The target is a nuclear transport factor 2 family protein from Streptomyces.

Target sequence: MRFGREFELTGGTYRPQLQNVLANDDNTVALLHVTASREGKQLDMDNVIVFRIADGVITEGRVFVADPPAYDEFWS

Starting minibinder: SNDESMSKEEIKEELEAFIESGKAVIKKIKENPKDEEELESSIRGAFRLFRAFLNQIAEEFGLSDEEAEELKKEVMEELEEELEKNQ

The two are predicted to dock like this:
């Protein structure tokens, strides 16, 4: 098992930068800008992650990326 | 496997990076002009995430429950101090 799969797959270049965060009682929404390099490919994209967190544990995370085909290609 | 352990220096570097990132997030939240409701929402969300990610970091370091609680308390207090700064 590897620490931070995205970090390892990108040779240490995976950098998620939190741009904003919003929360209500149920959801925590993170707005991220992500950059990375992998196998000659570049990722430079806005993502949104909607977390559910209970007792300091993330129980669910839904990732919404700005360009799903480009995102899928980067990780293929 | 979870056999991989970090050296004391690697642990310290990761914590310092986490704190620096957390402070940068707090500064960004304070820089945006927002109404009071959005500001409170952003602070609540940020600190909720800080606690969750710090729990994950403590597990990656292989800390005992007591060590993890002490670490979390110290880090969260430092981030809280950053929030309360007059800057």
């Amino acid at each position: 098992m590897r620490f931070g799969r995205e970090f390892e797959l990108t040779g240490g270049t995976y950098r998620p930068q939190l741009q904003n965060v919003l929360a209500n009682d149920d959801n925590t929404v993170a707005l991220l800008h992500v950059t990375a390099s992998r196998e000659g490919k570049q990722l430079d994209m806005d993502n949104v992650i909607v977390f559910r967190i209970a007792d300091g544990v993330i129980t669910e995370g839904r990732v919404f990326v700005a360009d799903p085909p480009a995102y899928d290609e980067f990780w293929s | 496997s979870n056999d991989e352990s970090m050296s004391k220096e690697e642990i310290k570097e990761e914590l310092e990076a986490f704190i620096e990132s957390g402070k940068a997030v707090i500064k960004k939240i304070k820089e945006n002009p927002k109404d009071e409701e959005e500001l409170e929402s952003s602070i609540r969300g940020a600190f909720r995430l800080f606690r969750a990610f710090l729990n994950q970091i403590a597990e990656e370091f292989g800390l005992s429950d007591e060590e993890a609680e002490e670490l979390k308390k110290e880090v969260m207090e430092e981030l809280e101090e950053e929030l309360e700064k007059n800057q």

All the structures and effects that follow are model predictions, and none has been checked by experiment.

We begin with G45->L, in the binder's second helix, where the glycine just grazes the target's V21, A23 and T28. The variant is predicted to bind more weakly than the starting design, which remains our reference. The model finds no reliable pose for it. Glycine lets a helix lie very close to its partner, and leucine probably needs more room than there is.

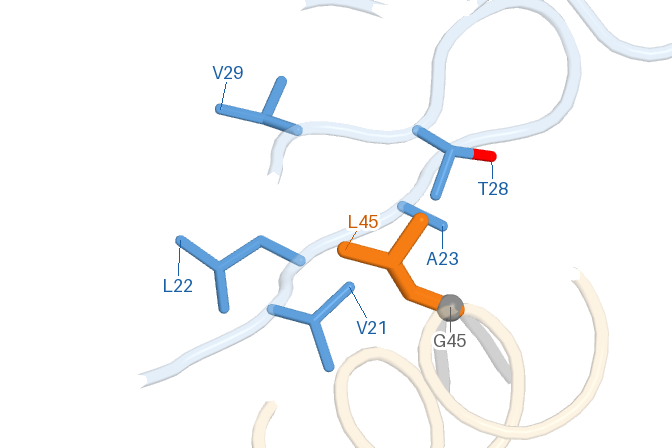
G45->L laid onto the earlier pose near target V21, A23 and T28, with the old side chain gray, the new one orange and target residues blue. In every panel, a dashed line is a polar contact in that particular model; the text counts only contacts that most of the models share.

The next step, G45->Y, puts an aromatic ring at that same lightly touching glycine. Predicted binding is again weaker, and the pose is uncertain. A flat ring with a polar tip seems no easier to accommodate than leucine.

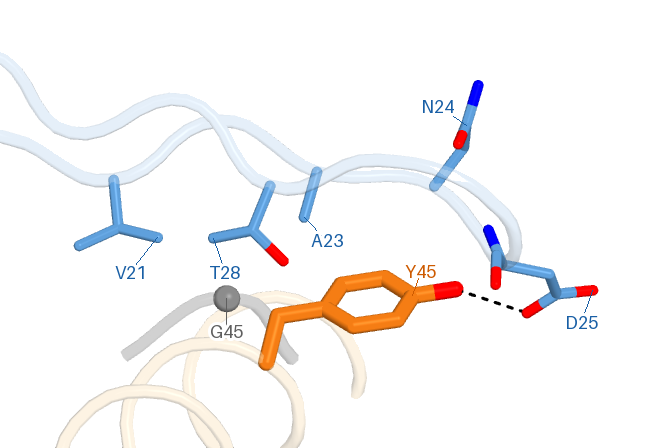
G45->Y with target V21, A23, N24, D25 and T28.

With G45->I, the glycine facing target V21, A23 and T28 becomes a residue that branches right next to the backbone. This too is predicted to bind more weakly, with no dependable pose. Different shapes give the same answer, which suggests that their shared bulk is the problem.

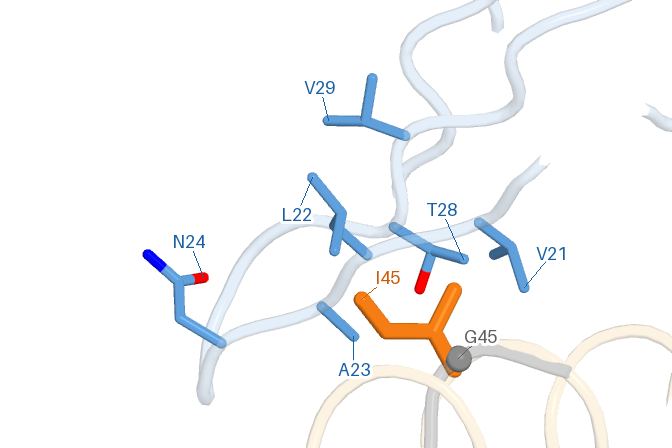
G45->I laid onto the earlier pose, with target V21, A23, T28 and their neighbors.

Now to the binder's first helix and V25->S. The valine rests against L18, on a strand of the target. The variant is predicted to bind much more tightly, and it becomes the reference. Serine still touches L18, but the whole binder shifts. Binder I29 now meets target N20, binder S42 hydrogen-bonds to N20, and binder R48 trades a hydrogen bond to the target's N24 backbone for one to its I53 backbone. Binder L49 loses touch with target T28. The smaller side chain plausibly lets the helix settle along the strand, so the benefit may be spread across the interface.

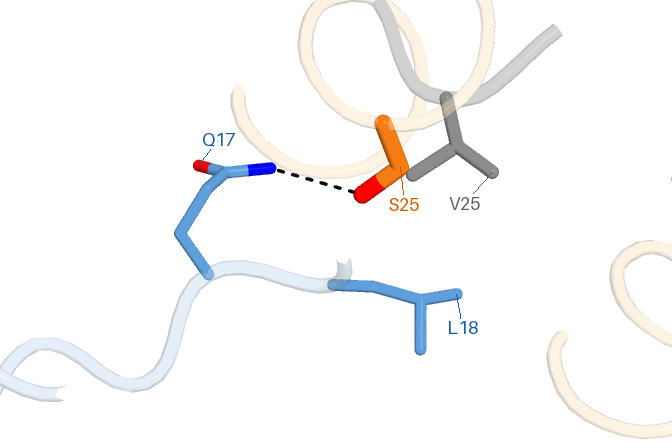
V25->S with target Q17 and L18.

Next door is A24->F, at an alanine that only brushes target Q17. The model predicts weaker binding. The ring does lie against Q17, and new contacts appear elsewhere, but binder S42 loses its hydrogen bond to target N20, and binder F50 leaves target L18. Making room for the ring may disturb a better arrangement.

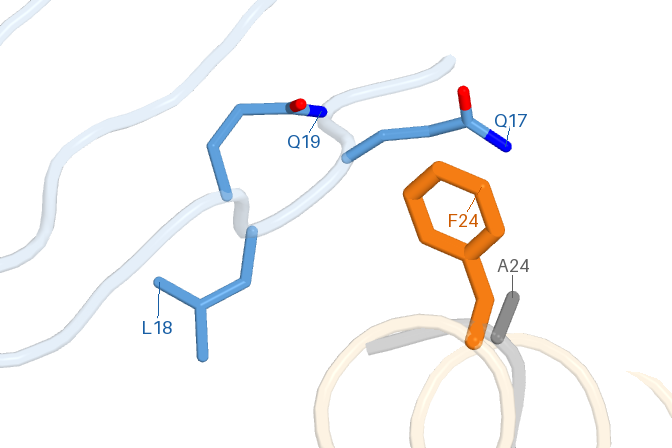
A24->F with target Q17, L18 and Q19.

One turn back along the helix, S21->T adds a methyl group to a serine that hardly reaches target P16. This design is predicted to bind more tightly, so the reference now carries both V25->S and S21->T. Threonine sits against the proline ring. Binder E14 and A17 also pick up target F7, and binder E20 forms a salt bridge with target R15, although binder F53 lets go of target M1. The methyl probably fills a small gap and helps seat this end of the helix.

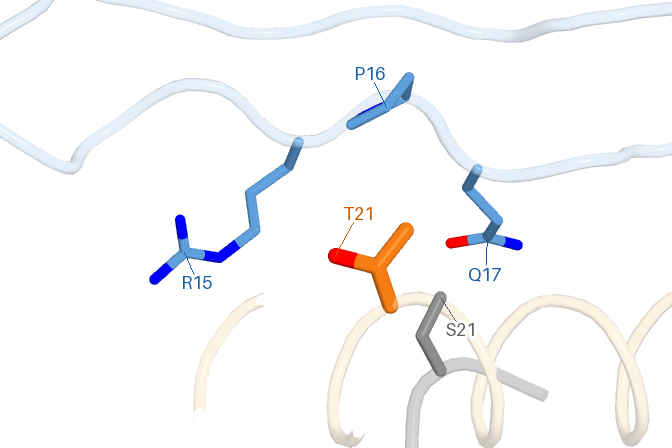
S21->T with target R15, P16 and Q17.

We return to position 25 with S25->F. In the current reference, the serine touches target L18 and hydrogen-bonds to its backbone. Predicted binding becomes much weaker. Phenylalanine spreads over target L18, Q19 and N20, but it cannot make that hydrogen bond, and binder A17, E20 and T21 lose their contacts with target F7, R15 and P16. The ring likely props the helix away from the strand.

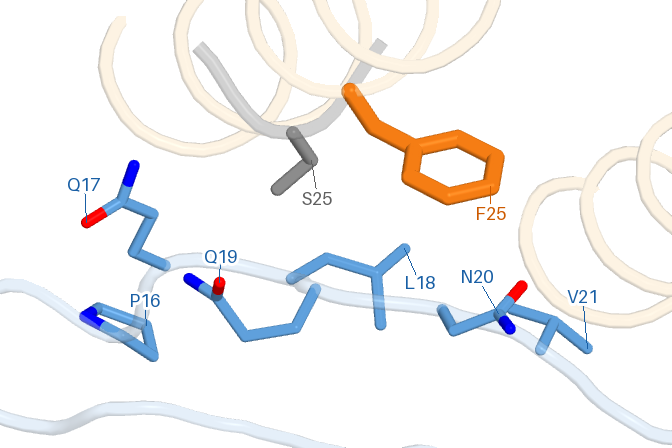
S25->F with the target strand from P16 to V21.

L49->A shortens a leucine in the second helix that nestles among target V21, T28, F51 and I53. The result is predicted to bind far more weakly. Alanine scarcely reaches this patch and the binder shifts, finding some new contacts while losing those with target F7 and R15. The leucine appears to be a hydrophobic anchor for the whole pose.

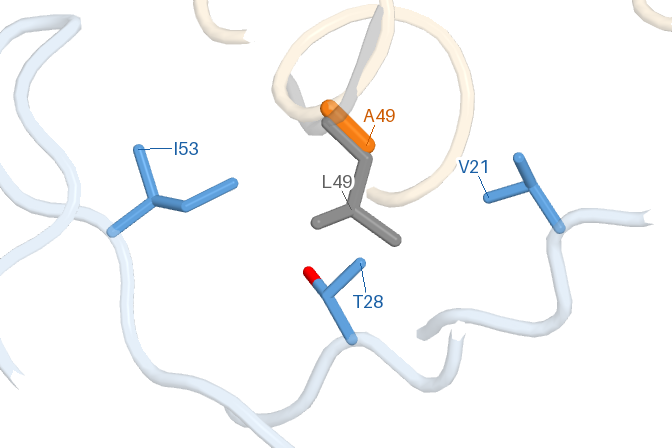
L49->A with target V21, T28 and I53, the old binder laid onto the new pose.

L49->W enlarges the same leucine, in its largely hydrophobic patch. Here as well the prediction is for much weaker binding, and no convincing pose emerges. Taken with alanine, this suggests a site that needs filling but has limited room.

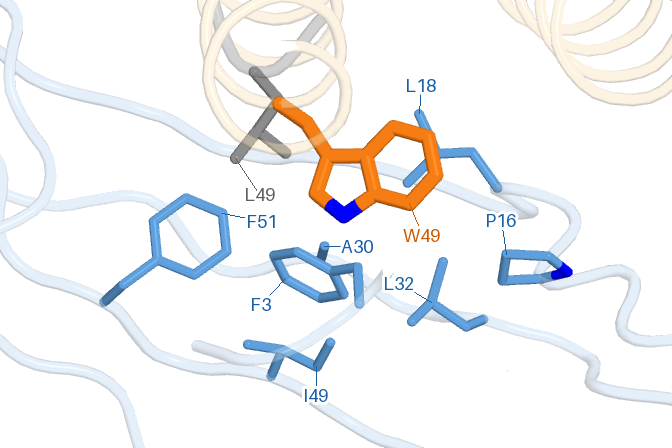
L49->W with target residues including L18, A30 and F51.

The following step is S42->H. This serine, in the second helix, hydrogen-bonds to target N20 and to the backbone of target V21. The variant is predicted to bind much more weakly. Histidine leans on N20 and keeps a hydrogen bond to it, but the bond to the V21 backbone is gone. A short hydroxyl can probably tuck against the strand in a way that the ring cannot.

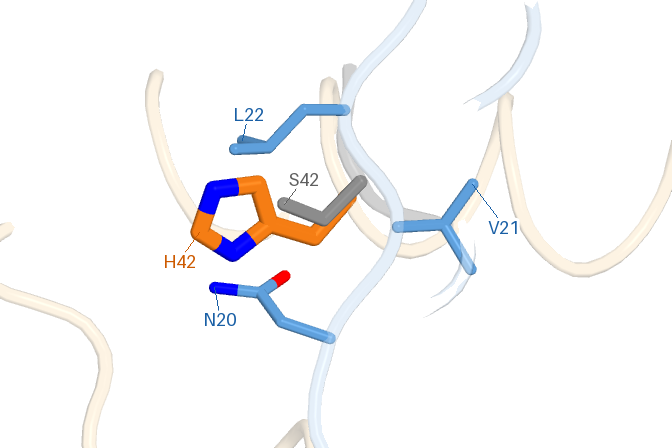
S42->H with target N20, V21 and L22.

Toward the far end of that helix, E60->L replaces a glutamate that forms a salt bridge with target R2. Binding is predicted to weaken. Leucine finds no lasting contact with the target, so the likely cost is a charge pair given up with nothing in return.

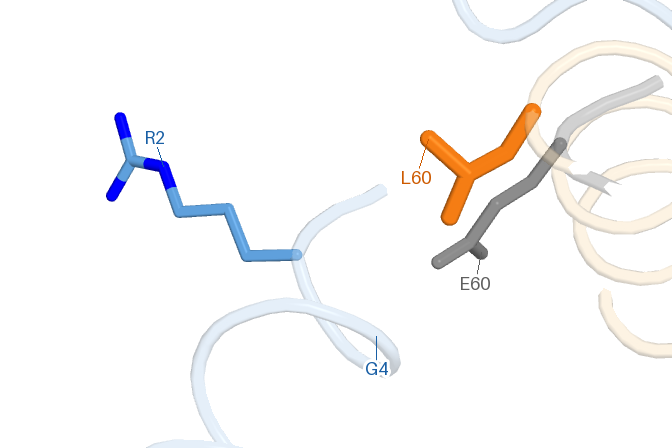
E60->L with target R2 and G4.

A52->P edits an alanine in the second helix that lies against target I53 and I58. The model expects far weaker binding and cannot place the binder with confidence. Proline lacks the backbone NH that a helix relies on, so it may distort the segment carrying the binder's L49 and F53.

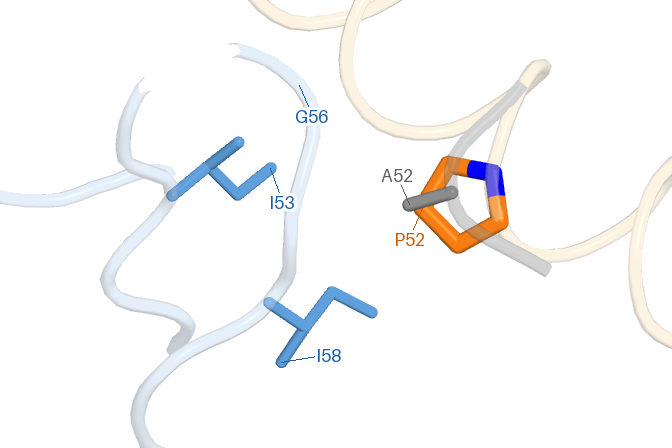
A52->P with target I53, G56 and I58.

Back on the first helix, E20->F replaces the glutamate paired with target R15. This variant is predicted to bind more weakly. The ring only skims R15, while binder T21 gains a contact with target Q17. An aromatic ring can stack on arginine, but here it apparently does too little to replace the salt bridge.

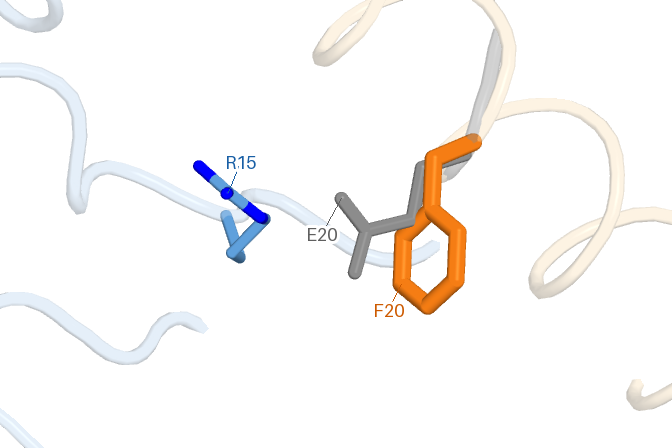
E20->F with target R15.

S42->V revisits the serine that hydrogen-bonds to target N20 and the V21 backbone. Weaker binding is the prediction. Valine makes neither bond and only faint contact, and a new hydrogen bond from binder E14 to the target's G4 backbone does not make up the difference. Both edits at this position point to the value of a small polar side chain, though the contacts do not explain why histidine fares worse than valine.

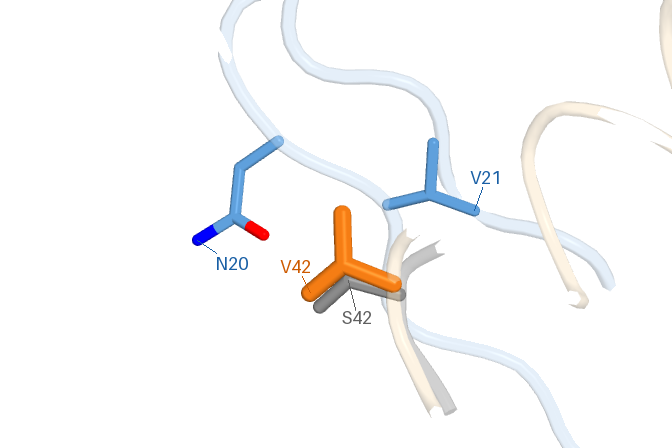
S42->V with target N20 and V21.

R48->E reverses a charge in the second helix, where the arginine lies along target I53 and hydrogen-bonds to its backbone. The variant is predicted to bind about as tightly as the reference, which we keep. Glutamate still rests on I53, although the hydrogen bond disappears, as does binder A52's contact with I53. Neither the positive charge nor that bond seems essential.

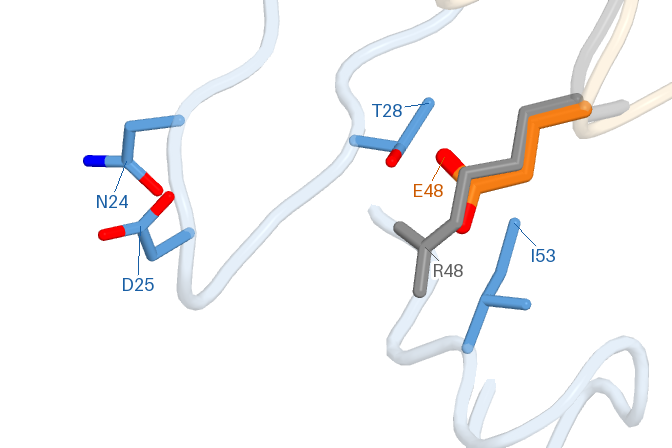
R48->E with target N24, D25, T28 and I53.

Then comes G45->A, at the glycine that now lightly touches target V21 and T28. Predicted binding is essentially unchanged, and the glycine stays. The methyl sits against V21, while binder L49 loses contact with target T28 and I53, so gain and loss may cancel. There seems to be room for a methyl here, whereas the larger residues tried on the starting design did not appear to fit.

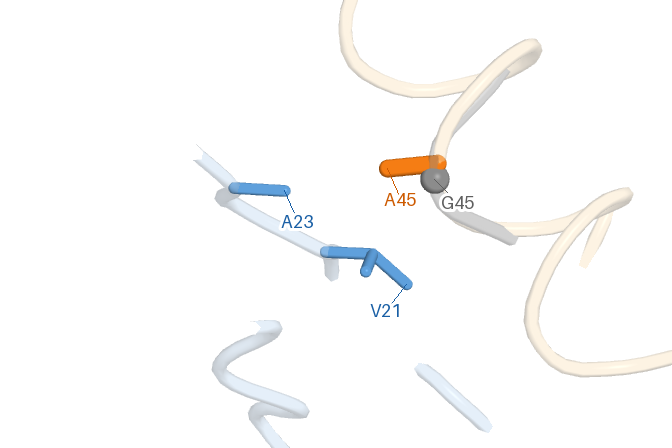
G45->A with target V21 and A23.

A52->I adds bulk to the alanine against target I53 and I58. The model predicts about the same binding, so this edit is not carried forward. Isoleucine keeps both neighbors and reaches target G56 too. However, binder R48 and N55 lose their hydrogen bonds to the target backbone, and binder L49 slips off I53. This position evidently tolerates some size, which supports the idea that proline's trouble lies in the backbone.

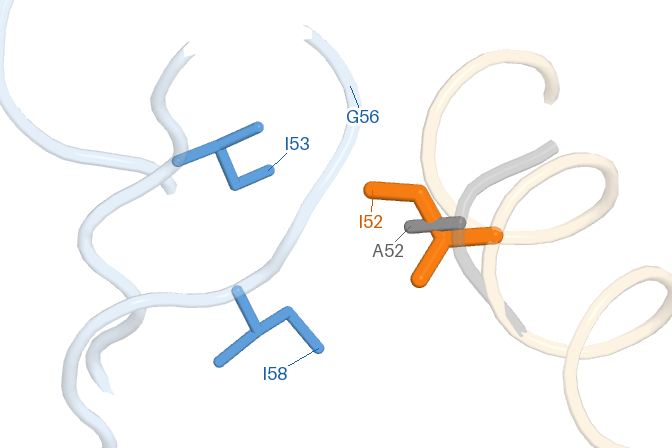
A52->I with target I53, G56 and I58.

With S25->Y, we again edit the serine that touches target L18 and bonds to its backbone. The design is predicted to bind much more weakly. Tyrosine stretches from target L18 to V21 and hydrogen-bonds to N20 and the V21 backbone. Meanwhile, the serine's own bond is lost, binder T21 leaves target P16, and binder S42 loses its bond to N20. As with phenylalanine, a large residue seems to gain contacts at its neighbors' expense.

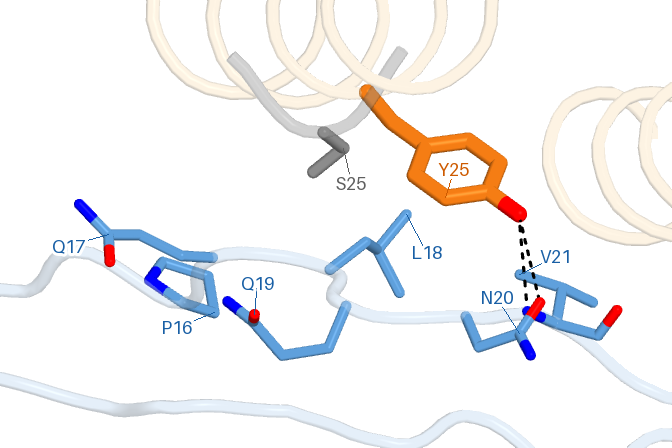
S25->Y with the target strand from P16 to V21.

N55->R lengthens an asparagine in the second helix that hydrogen-bonds to the backbone of G56, in a target loop. Predicted binding holds roughly steady, and the reference stands. Arginine bonds instead to the backbone of target D55 and lies against target V57, while binder A52 loses touch with target I53. One polar contact with this loop appears to serve about as well as another.

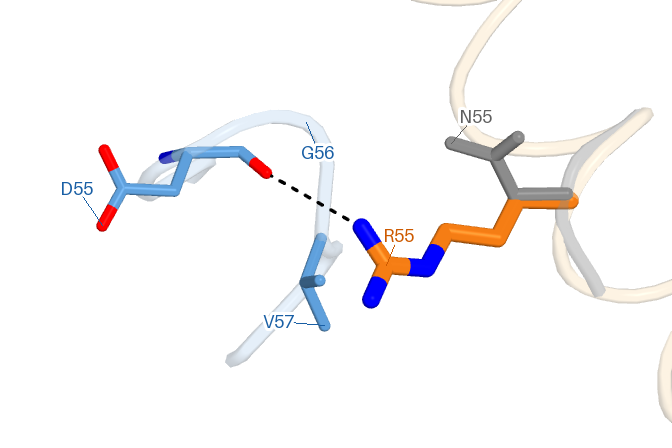
N55->R with target D55, G56 and V57.

The best design overall therefore carries just V25->S and S21->T. It is predicted to bind much more tightly than the starting design, and its interface is modelled with confidence.

Final minibinder: SNDESMSKEEIKEELEAFIETGKASIKKIKENPKDEEELESSIRGAFRLFRAFLNQIAEEFGLSDEEAEELKKEVMEELEEELEKNQ

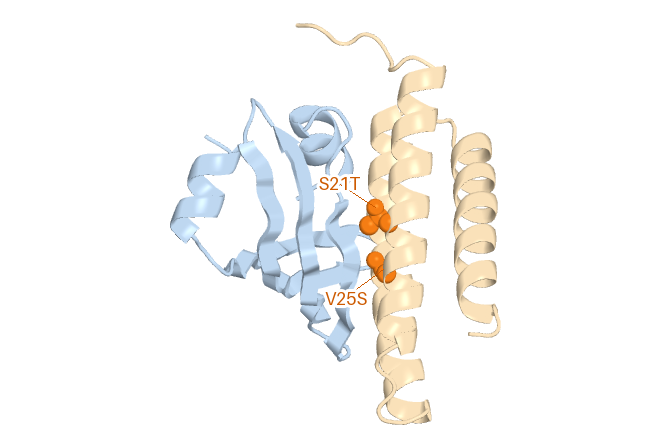
The whole final complex, with the target pale blue, the binder pale orange and the side chains that differ from the start as orange spheres.

So what does this target want from a binder? Along its strand from P16 to V21, the predictions favor small side chains that let the helices lie close. That means threonine at binder position 21 against P16, alanine at 24, and serines at 25 and 42, where they can hydrogen-bond to the strand's backbone. Position 45 should be glycine or alanine.

On the patch formed by target V21, T28, F51 and I53, the predictions favor a mid-sized hydrophobic residue, leucine, at binder position 49, with alanine or isoleucine nearby at 52. Binder F18, F50 and F53 add modelled contacts with target F3, L18, F51 and I58, though none was edited. Glutamates at 20 and 60 are favored opposite target R15 and R2, while positions 48 and 55 each accept the other polar residue tried.

The predictions argue against bulk at 24, 25, 42 and 45, a much smaller or larger residue at 49, proline at 52, and hydrophobic replacements for the salt bridges. Above all, they favor side chains that let the whole interface sit closely, even when a bigger one would touch more of the target.